# Exploring a nanobody's interface with a DUF4160 protein

The target is a DUF4160 domain-containing protein from Desulfovibrionaceae: MGTIKRFGKVRLAVFGGEHGRAHFHLAGPGFQCSLDLETLEMLASDAPPAVLRQVREWARANHDVIMAAWEEWNE

The starting binder is a 120-residue nanobody: QVQLQESGGGLVQAGGSLRLSCAASGSISSINVMGWYRQAPGKQRELVAAISRKGGTYYANSVKGRFTISRDNAANTVYLQMNSLKPEDTAVYYCNVKDLRNYENIDDYWGQGTQVTVSS

This is the structural model for those sequences.
Amino acid sequence: MGTIKRFGKVRLAVFGGEHGRAHFHLAGPGFQCSLDLETLEMLASDAPPAVLRQVREWARANHDVIMAAWEEWNE
Amino acid sequence: QVQLQESGGGLVQAGGSLRLSCAASGSISSINVMGWYRQAPGKQRELVAAISRKGGTYYANSVKGRFTISRDNAANTVYLQMNSLKPEDTAVYYCNVKDLRNYENIDDYWGQGTQVTVSS
Repeated sequence: MGTIKRFGKVRLAVFGGEHGRAHFHLAGPGFQCSLDLETLEMLASDAPPAVLRQVREWARANHDVIMAAWEEWNE
Repeated sequence: QVQLQESGGGLVQAGGSLRLSCAASGSISSINVMGWYRQAPGKQRELVAAISRKGGTYYANSVKGRFTISRDNAANTVYLQMNSLKPEDTAVYYCNVKDLRNYENIDDYWGQGTQVTVSS
């Protein structure tokens, strides 16, 4: 598992040893969730809408970083 | 330090093709991703395409099916084949290399940019 980016108290991380569609995780005050890397759709749990907007904007601009982390730890 | 040398930009008619290339020199870790960003006047820089050292690729939706990214790991060179160009593709294209040795402190390298202009 490794932290890729921090948004204040929110952490974006990619876990190792996972299978299926590439995805990443968010953890923050009072929530945890996961998002599909390709579509950025919520796969599990929930997150504040403002956090999701910020994270999705960053992830679109930095898809390359998240993609490379997924490959390193899961492929 | 990493230095990037871009080439291949220019003026082309809509429907035409261009091939961008970018050679990286210097010391890059084995964990890296190379790619192309673009910035049109008055817009934010956007990721166009990226390719990891292991060959995984990403394309922005606006370029899928028209652009192809590739890399030569031995030469540390990344290429962008741009086909079926549209006026909307007009932008400065920047080569980018990210050294991912430390994800919380990414060493981010950029080329000087090369202008691509697509006339209708």

The site is mostly helical. It combines the target's acidic Asp64, Glu71 and Glu72 with its nonpolar Val65, Met67, Ala68, Ala69 and Trp73, while a nearby strand adds Thr3, Ile4 and Arg6. The nanobody meets it with three binding loops, CDR1 to CDR3, and part of its framework. Numbering runs sequentially along each chain and follows no antibody scheme.

All structures and binding effects here are computed predictions, not experimental results.

## Ser52Asn and Ile106Leu

Judged against the starting design, the candidate with Ser52Asn and Ile106Leu has a far looser predicted hold on the target. Originally, Ser52 in CDR2 hydrogen-bonds to the target's Glu71, and Ile106 in CDR3 rests against its Val65. A longer polar side chain or a differently branched nonpolar one could disturb these contacts, but no reliable bound arrangement emerges to show how. Neither substitution is kept.

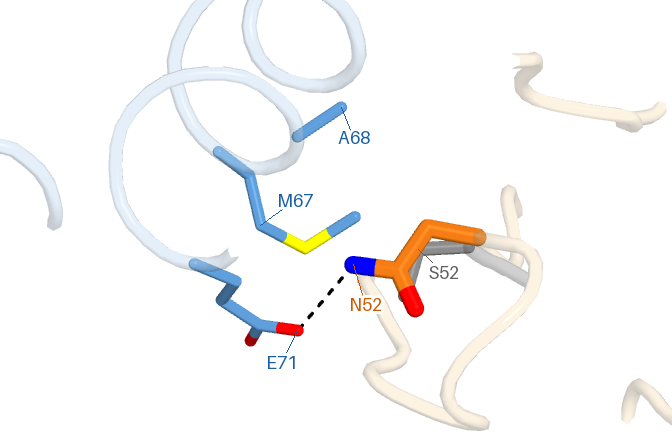
Ser52Asn, with the old side chain in gray, the new one in orange and target residues Met67, Ala68 and Glu71 in blue. Each close-up shows one of several predicted models, with close polar atoms joined by dashes; the text counts only contacts that most of the models share.

## Val33Tyr and Lys98His

Next come Val33Tyr and Lys98His, and the result is modelled as a far looser binder than the starting design. Val33 in CDR1 and Lys98 in CDR3 both touch the target's Asp64, the lysine forming a salt bridge. Histidine is shorter and mostly uncharged, and tyrosine may crowd the spot. The candidate cannot be placed with confidence, so either could be responsible.

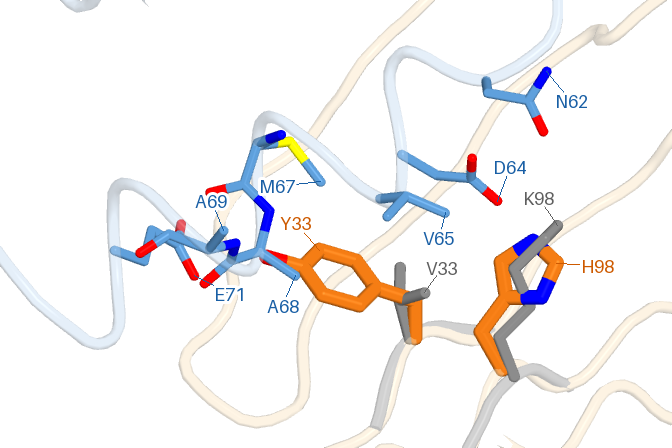
Val33Tyr and Lys98His, overlaid on the earlier pose near target residues Asp64, Val65 and Ala68.

## Tyr58Lys

The Tyr58Lys candidate is expected to bind less strongly than the starting design. Tyr58 in CDR2 lies against the target's His63, whereas the flexible lysine finds no lasting partner. The nanobody shifts: its Ile31 gains contact with the target's Ala68, Ala69 and Trp73, but its Tyr37, Leu47 and Lys98 lose interactions with Asp64. The aromatic ring may therefore help seat the whole binder.

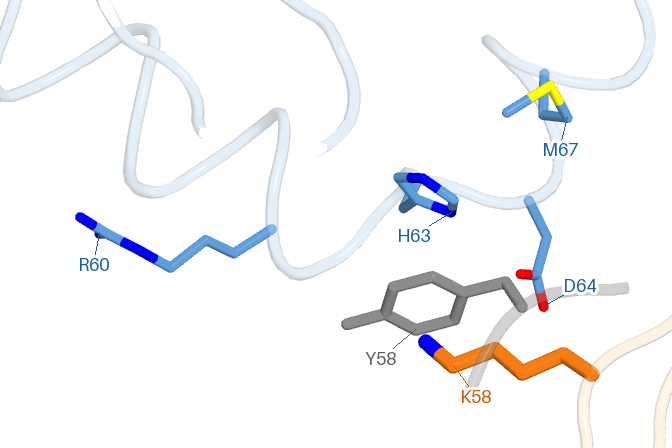
Tyr58Lys beside target residues Arg60, His63, Asp64 and Met67.

## Glu104Tyr

With Glu104Tyr, the predicted hold is looser than the starting design's. Glu104 in CDR3 touches the target's Thr3 and forms a salt bridge with its Arg6. Tyrosine keeps the Thr3 contact but cannot supply the charge, and neighboring Tyr103 loses touch with the target's Val65. This edge of an otherwise acidic site seems to favor a negative partner.

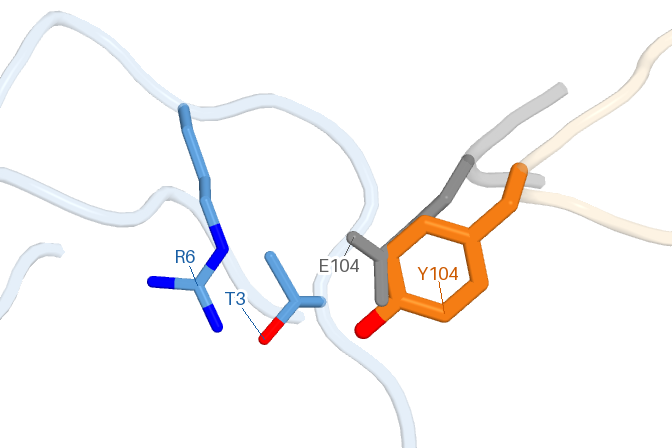
Glu104Tyr with target residues Thr3 and Arg6.

## Lys98Asn and Glu104Lys

Combining Lys98Asn with Glu104Lys gives a far looser computed binder than the starting design, with no dependable placement on the target. Both CDR3 positions previously formed salt bridges. Asparagine removes the charge paired with the target's Asp64, while lysine at 104 could repel its Arg6. Their separate effects are unknown.

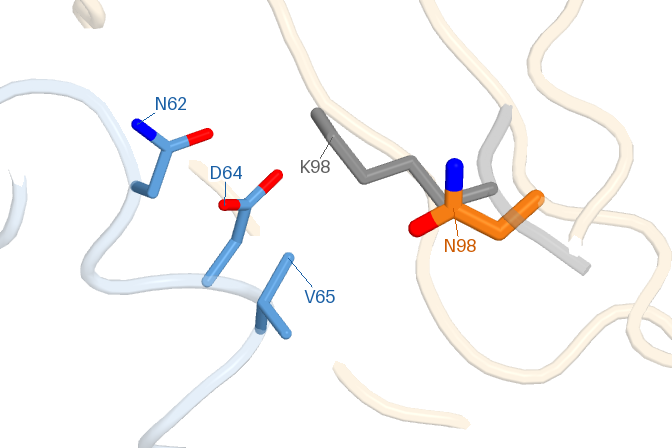
Lys98Asn, superimposed on the earlier pose beside target residues Asn62, Asp64 and Val65.

## Val33Leu and Thr57Leu

The candidate carrying Val33Leu and Thr57Leu is predicted to bind more strongly than the starting design. Where valine touched only the target's Asp64, the longer Leu33 also reaches Val65 and Ala68. Binder Tyr37 loses its hydrogen bond to Asp64, and Lys98 loses its packing there but keeps the salt bridge.

Position 57 in CDR2 only grazes the target's Met67 either way, so Leu33 is the likelier contributor, although this pair cannot establish that. Both substitutions are carried forward as the best design so far.

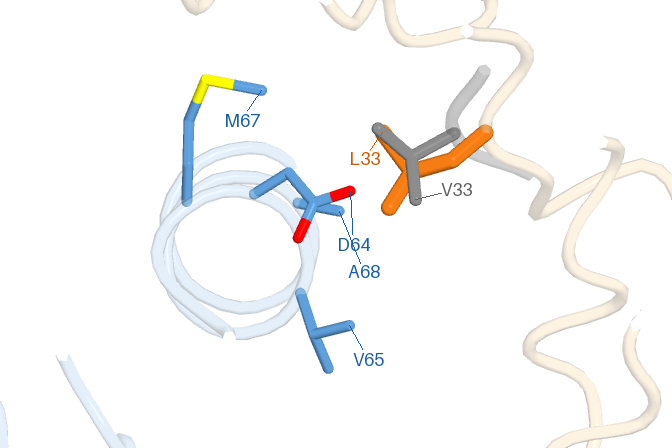
Val33Leu among target residues Asp64, Val65, Met67 and Ala68.

## Lys98Gln and Tyr103Gly

Against the best design so far, Lys98Gln with Tyr103Gly has a far looser modelled hold. Tyr103 nestles among the target's Ile4, Val65, Ala69 and Trp73, hydrogen-bonding to Glu72 and the Ala69 backbone. Glycine removes that entire side chain, and glutamine removes the charge facing the target's Asp64. Together these losses plausibly explain why no convincing complex forms.

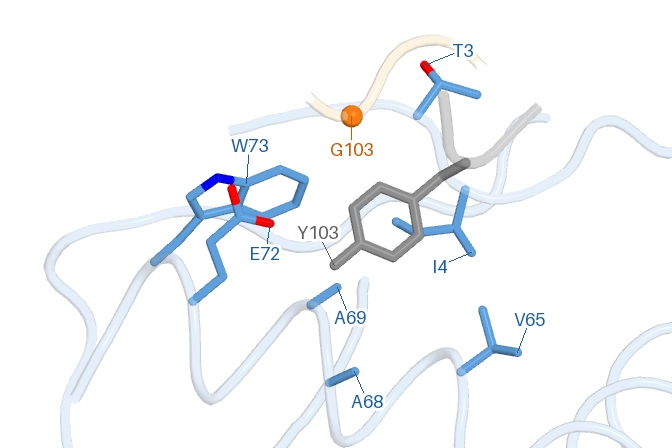
Tyr103Gly, laid onto the earlier pose with target residues Ile4, Val65, Ala69 and Trp73.

## Tyr103Trp and Glu104Asp

Here the substitutions are Tyr103Trp and Glu104Asp, and the predicted result is a looser binder than the best design so far. Tryptophan keeps tyrosine's packing partners and also presses against the target's Ala68 and Glu72, but lacks tyrosine's hydrogen bonds. The shorter Asp104 loses the salt bridge to the target's Arg6 and scarcely reaches Thr3.

Binder Lys54 gains a salt bridge to Glu72, apparently too little compensation. Even conservative substitutions can sacrifice the geometry that polar contacts need.

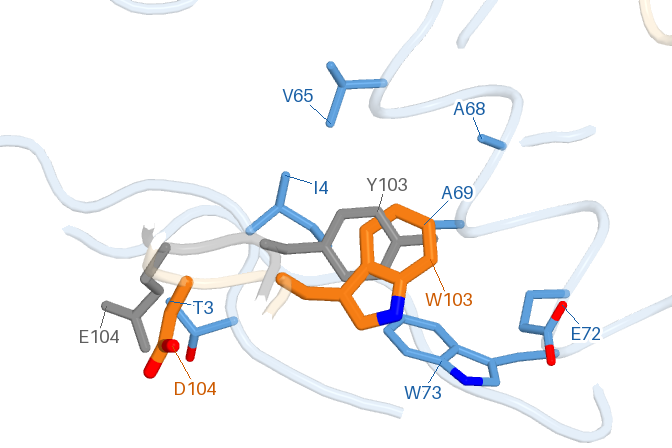
Tyr103Trp and Glu104Asp near target residues Thr3, Ile4, Ala69, Glu72 and Trp73.

## Ser52Asp and Tyr58Lys

The Ser52Asp and Tyr58Lys candidate is expected to bind far less strongly than the best design so far. Its position on the target is uncertain, but aspartate would put a negative charge where serine hydrogen-bonded to the target's Glu71. That likely repulsion may compound the loss of the ring against His63, already unfavorable on its own.

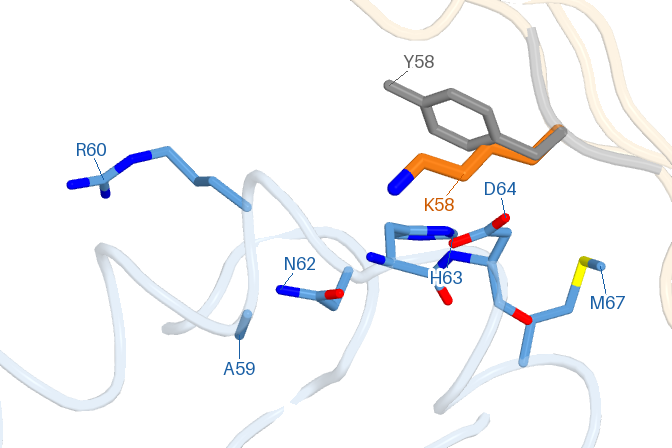
Tyr58Lys, overlaid on the earlier pose near target residues Arg60, His63 and Met67.

## Leu57Phe and Tyr103Val

Leu57Phe together with Tyr103Val leaves a far looser predicted grip than that of the best design so far, and no trustworthy bound structure. Leu57 only brushes the target's Met67, whereas Tyr103 spans its strand and helical residues. Valine lacks both the reach and the hydroxyl for that role, making it the stronger suspect, though the phenylalanine may contribute.

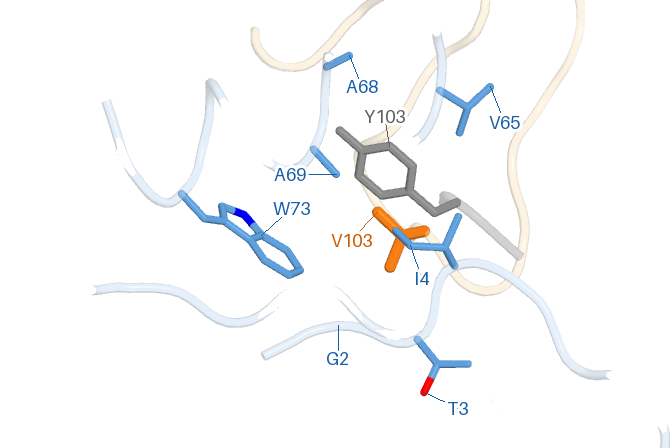
Tyr103Val with target residues Ile4, Val65, Ala69 and Trp73.

## Ser52Asn

Now Ser52Asn is evaluated alone, and the outcome is a far looser modelled binder than the best design so far. Serine offers the target's Glu71 a compact hydroxyl. Asparagine can also donate hydrogen bonds, but its larger amide may not fit, an inference that the uncertain complex cannot confirm. This substitution could account for the earlier result with Ile106Leu.

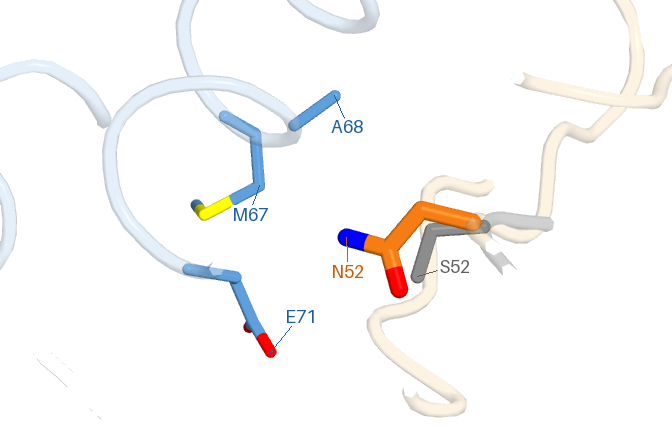
Ser52Asn beside target residues Met67, Ala68 and Glu71.

## Leu33Asn

The Leu33Asn candidate is predicted to bind more strongly than the best design so far. It gives up leucine's contacts with the target's Val65 and Ala68, but stays against Asp64 and hydrogen-bonds to both its side chain and its backbone. Covering an acidic group is generally less costly when it receives polar partners, which may explain why asparagine surpasses leucine's broader packing.

Elsewhere, binder Tyr37 and Leu47 engage the target's Ala61, and binder Arg53 forms a salt bridge with Glu72 as Tyr103 loses its hydrogen bond there. Asn33 is carried forward.

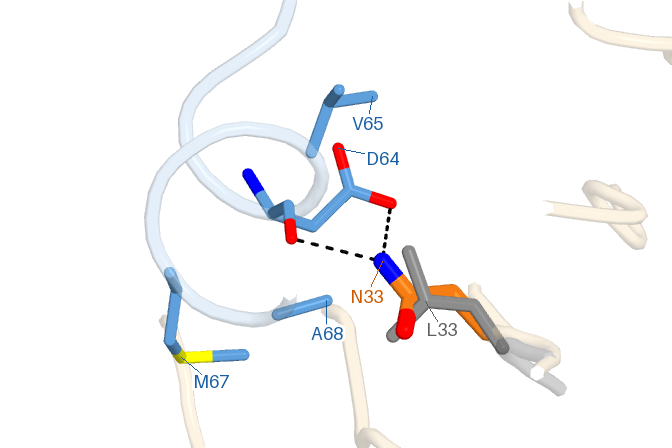
Leu33Asn among target residues Asp64, Val65, Met67 and Ala68.

## Ser52Thr and Lys54Arg

Compared with the best design so far, Ser52Thr plus Lys54Arg has a firmer computed hold. Threonine preserves the hydrogen bond to the target's Glu71 and, with its extra methyl group, fits against Met67, Ala68 and Glu71. Nearby in CDR2, Arg54 trades lysine's hydrogen bond to the Glu71 backbone for packing against that residue and a salt bridge with Glu72.

Binder Leu47 loses contact with the target's Asp64. Either substitution could drive the net gain, and both are kept.

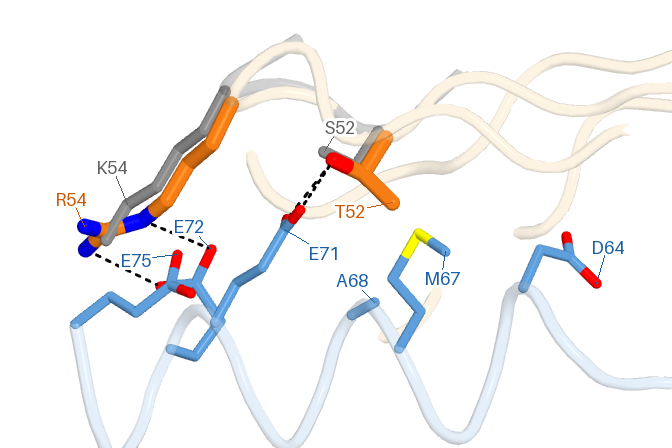
Ser52Thr and Lys54Arg with target residues Met67, Ala68, Glu71 and Glu72.

## Gly56Ser

The next candidate, Gly56Ser, is modelled as about as tight a binder as the best design so far. Gly56 in CDR2 hydrogen-bonds through its backbone to the target's Glu71. Serine also bonds to Glu71, and both it and binder Tyr58 now touch Met67. The added contacts bring no evident benefit, so glycine stays.

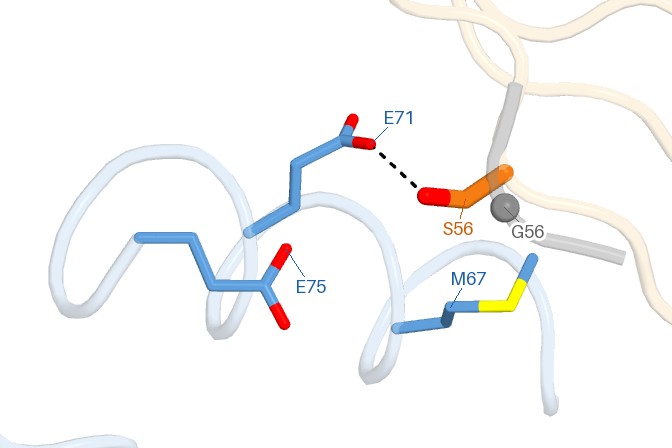
Gly56Ser near target residues Met67, Glu71 and Glu75.

## Arg54Glu and Gly56Tyr

With Arg54Glu and Gly56Tyr, the nanobody is expected to bind far less strongly than the best design so far. Glutamate replaces the positive partner of the target's Glu72 with a like charge, while a bulky tyrosine could disrupt the loop's backbone approach to Glu71. With no well-defined complex, both explanations remain tentative.

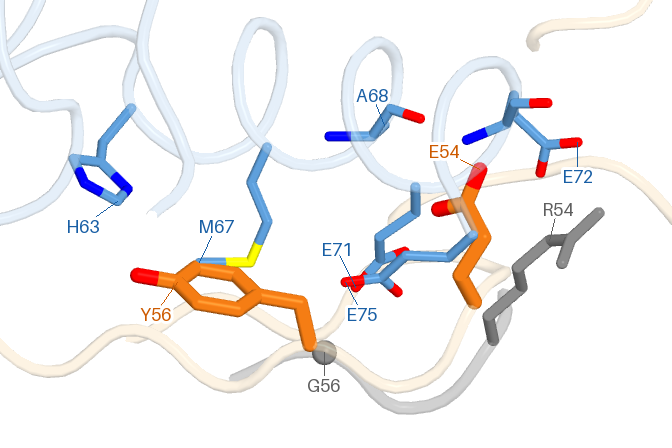
Arg54Glu and Gly56Tyr, superimposed on the earlier pose near target residues Met67, Glu71 and Glu72.

## Ala50Gly

Ala50Gly loosens the predicted hold relative to the best design so far. The methyl group of Ala50 in CDR2 sits against the target's Asp64. Glycine makes no consistent contact, and binder Lys98 also loses its packing on Asp64. A small gap or a more flexible backbone could explain the cost.

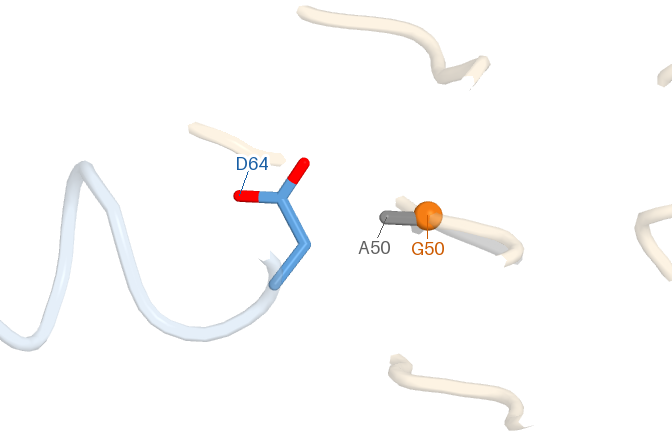
Ala50Gly beside target residue Asp64.

## Gly56Ser and Ile106Val

Pairing Gly56Ser with Ile106Val yields a binder predicted to be about as tight as the best design so far. Ser56 again bonds to the target's Glu71 and joins Tyr58 against Met67. The shorter Val106 nearly loses contact with the target's Val65, while Tyr103 picks up Ala68. Trimming position 106 seems tolerable in this setting, but neither substitution is adopted.

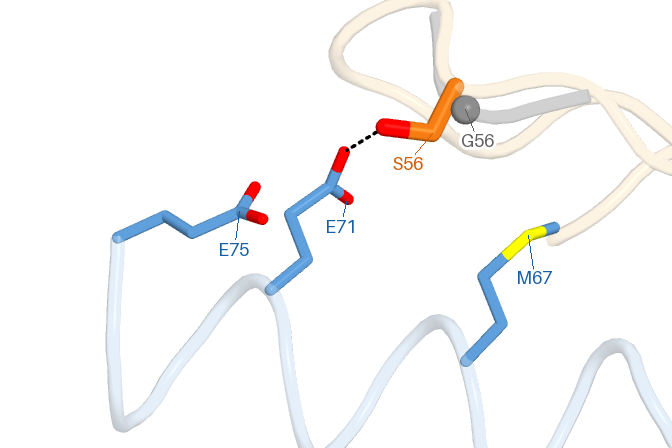
Gly56Ser with target residues Met67, Glu71 and Glu75.

## Gly56Ser and Leu57Thr

The Gly56Ser and Leu57Thr candidate is expected to bind about as strongly as the best design so far, which stays unchanged. Ser56 maintains a hydrogen bond to the target's Glu71, and Tyr58 again gains contact with Met67, which the restored Thr57 only skims, as leucine did. Since Gly56Ser alone is also neutral, the choice between leucine and threonine at 57 appears to matter little.

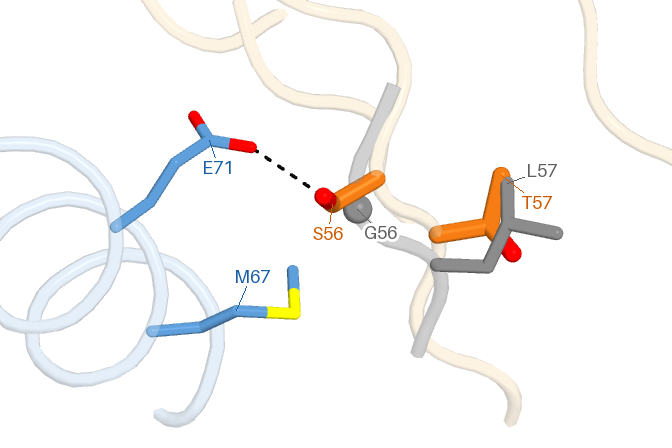
Gly56Ser and Leu57Thr near target residues Met67 and Glu71.

## What the predictions favor

The best design overall carries Val33Asn, Ser52Thr, Lys54Arg and Thr57Leu. It is predicted to bind far more strongly than the starting nanobody, with a confidently modelled interface.

Its sequence is: QVQLQESGGGLVQAGGSLRLSCAASGSISSINNMGWYRQAPGKQRELVAAITRRGGLYYANSVKGRFTISRDNAANTVYLQMNSLKPEDTAVYYCNVKDLRNYENIDDYWGQGTQVTVSS

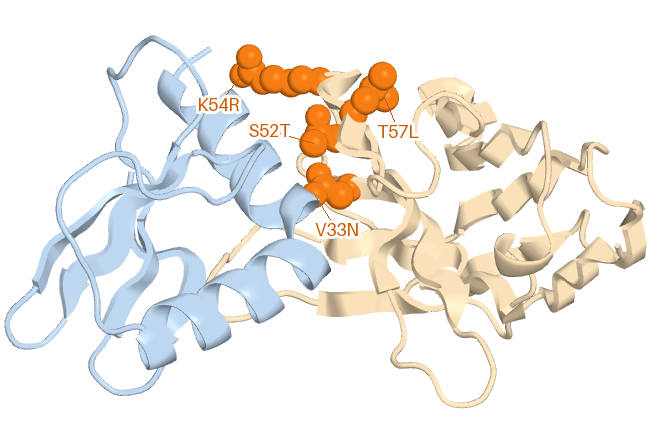
The whole final complex, with the target in pale blue, the binder in pale orange and side chains that differ from the start as orange spheres.

The predictions favor giving the target's acidic residues closely fitted polar or positive partners. Around its Asp64, that means a hydrogen-bonding asparagine at binder position 33, a lysine at 98 and alanine's methyl group at 50. At its Glu71 and Glu72, it means a small hydroxyl-bearing side chain at 52, positive residues at 53 and 54, and glycine or serine at 56. Threonine at 52 with arginine at 54 is the best combination tried.

Tyrosine is preferred at binder position 103, where it combines nonpolar packing with a hydrogen bond to the target's backbone, and at 58, against the target's His63. Binder Leu100 and Ile106 cover the target's Val65, and glutamate at 104 has both the charge and the reach for its Arg6.

The predictions argue against asparagine at 52, glycine at 50, lysine at 58 and losing the salt bridge at 104. From paired substitutions only, they also discourage shrinking Tyr103, neutralizing Lys98 and placing acidic side chains opposite the target's Glu71 and Glu72.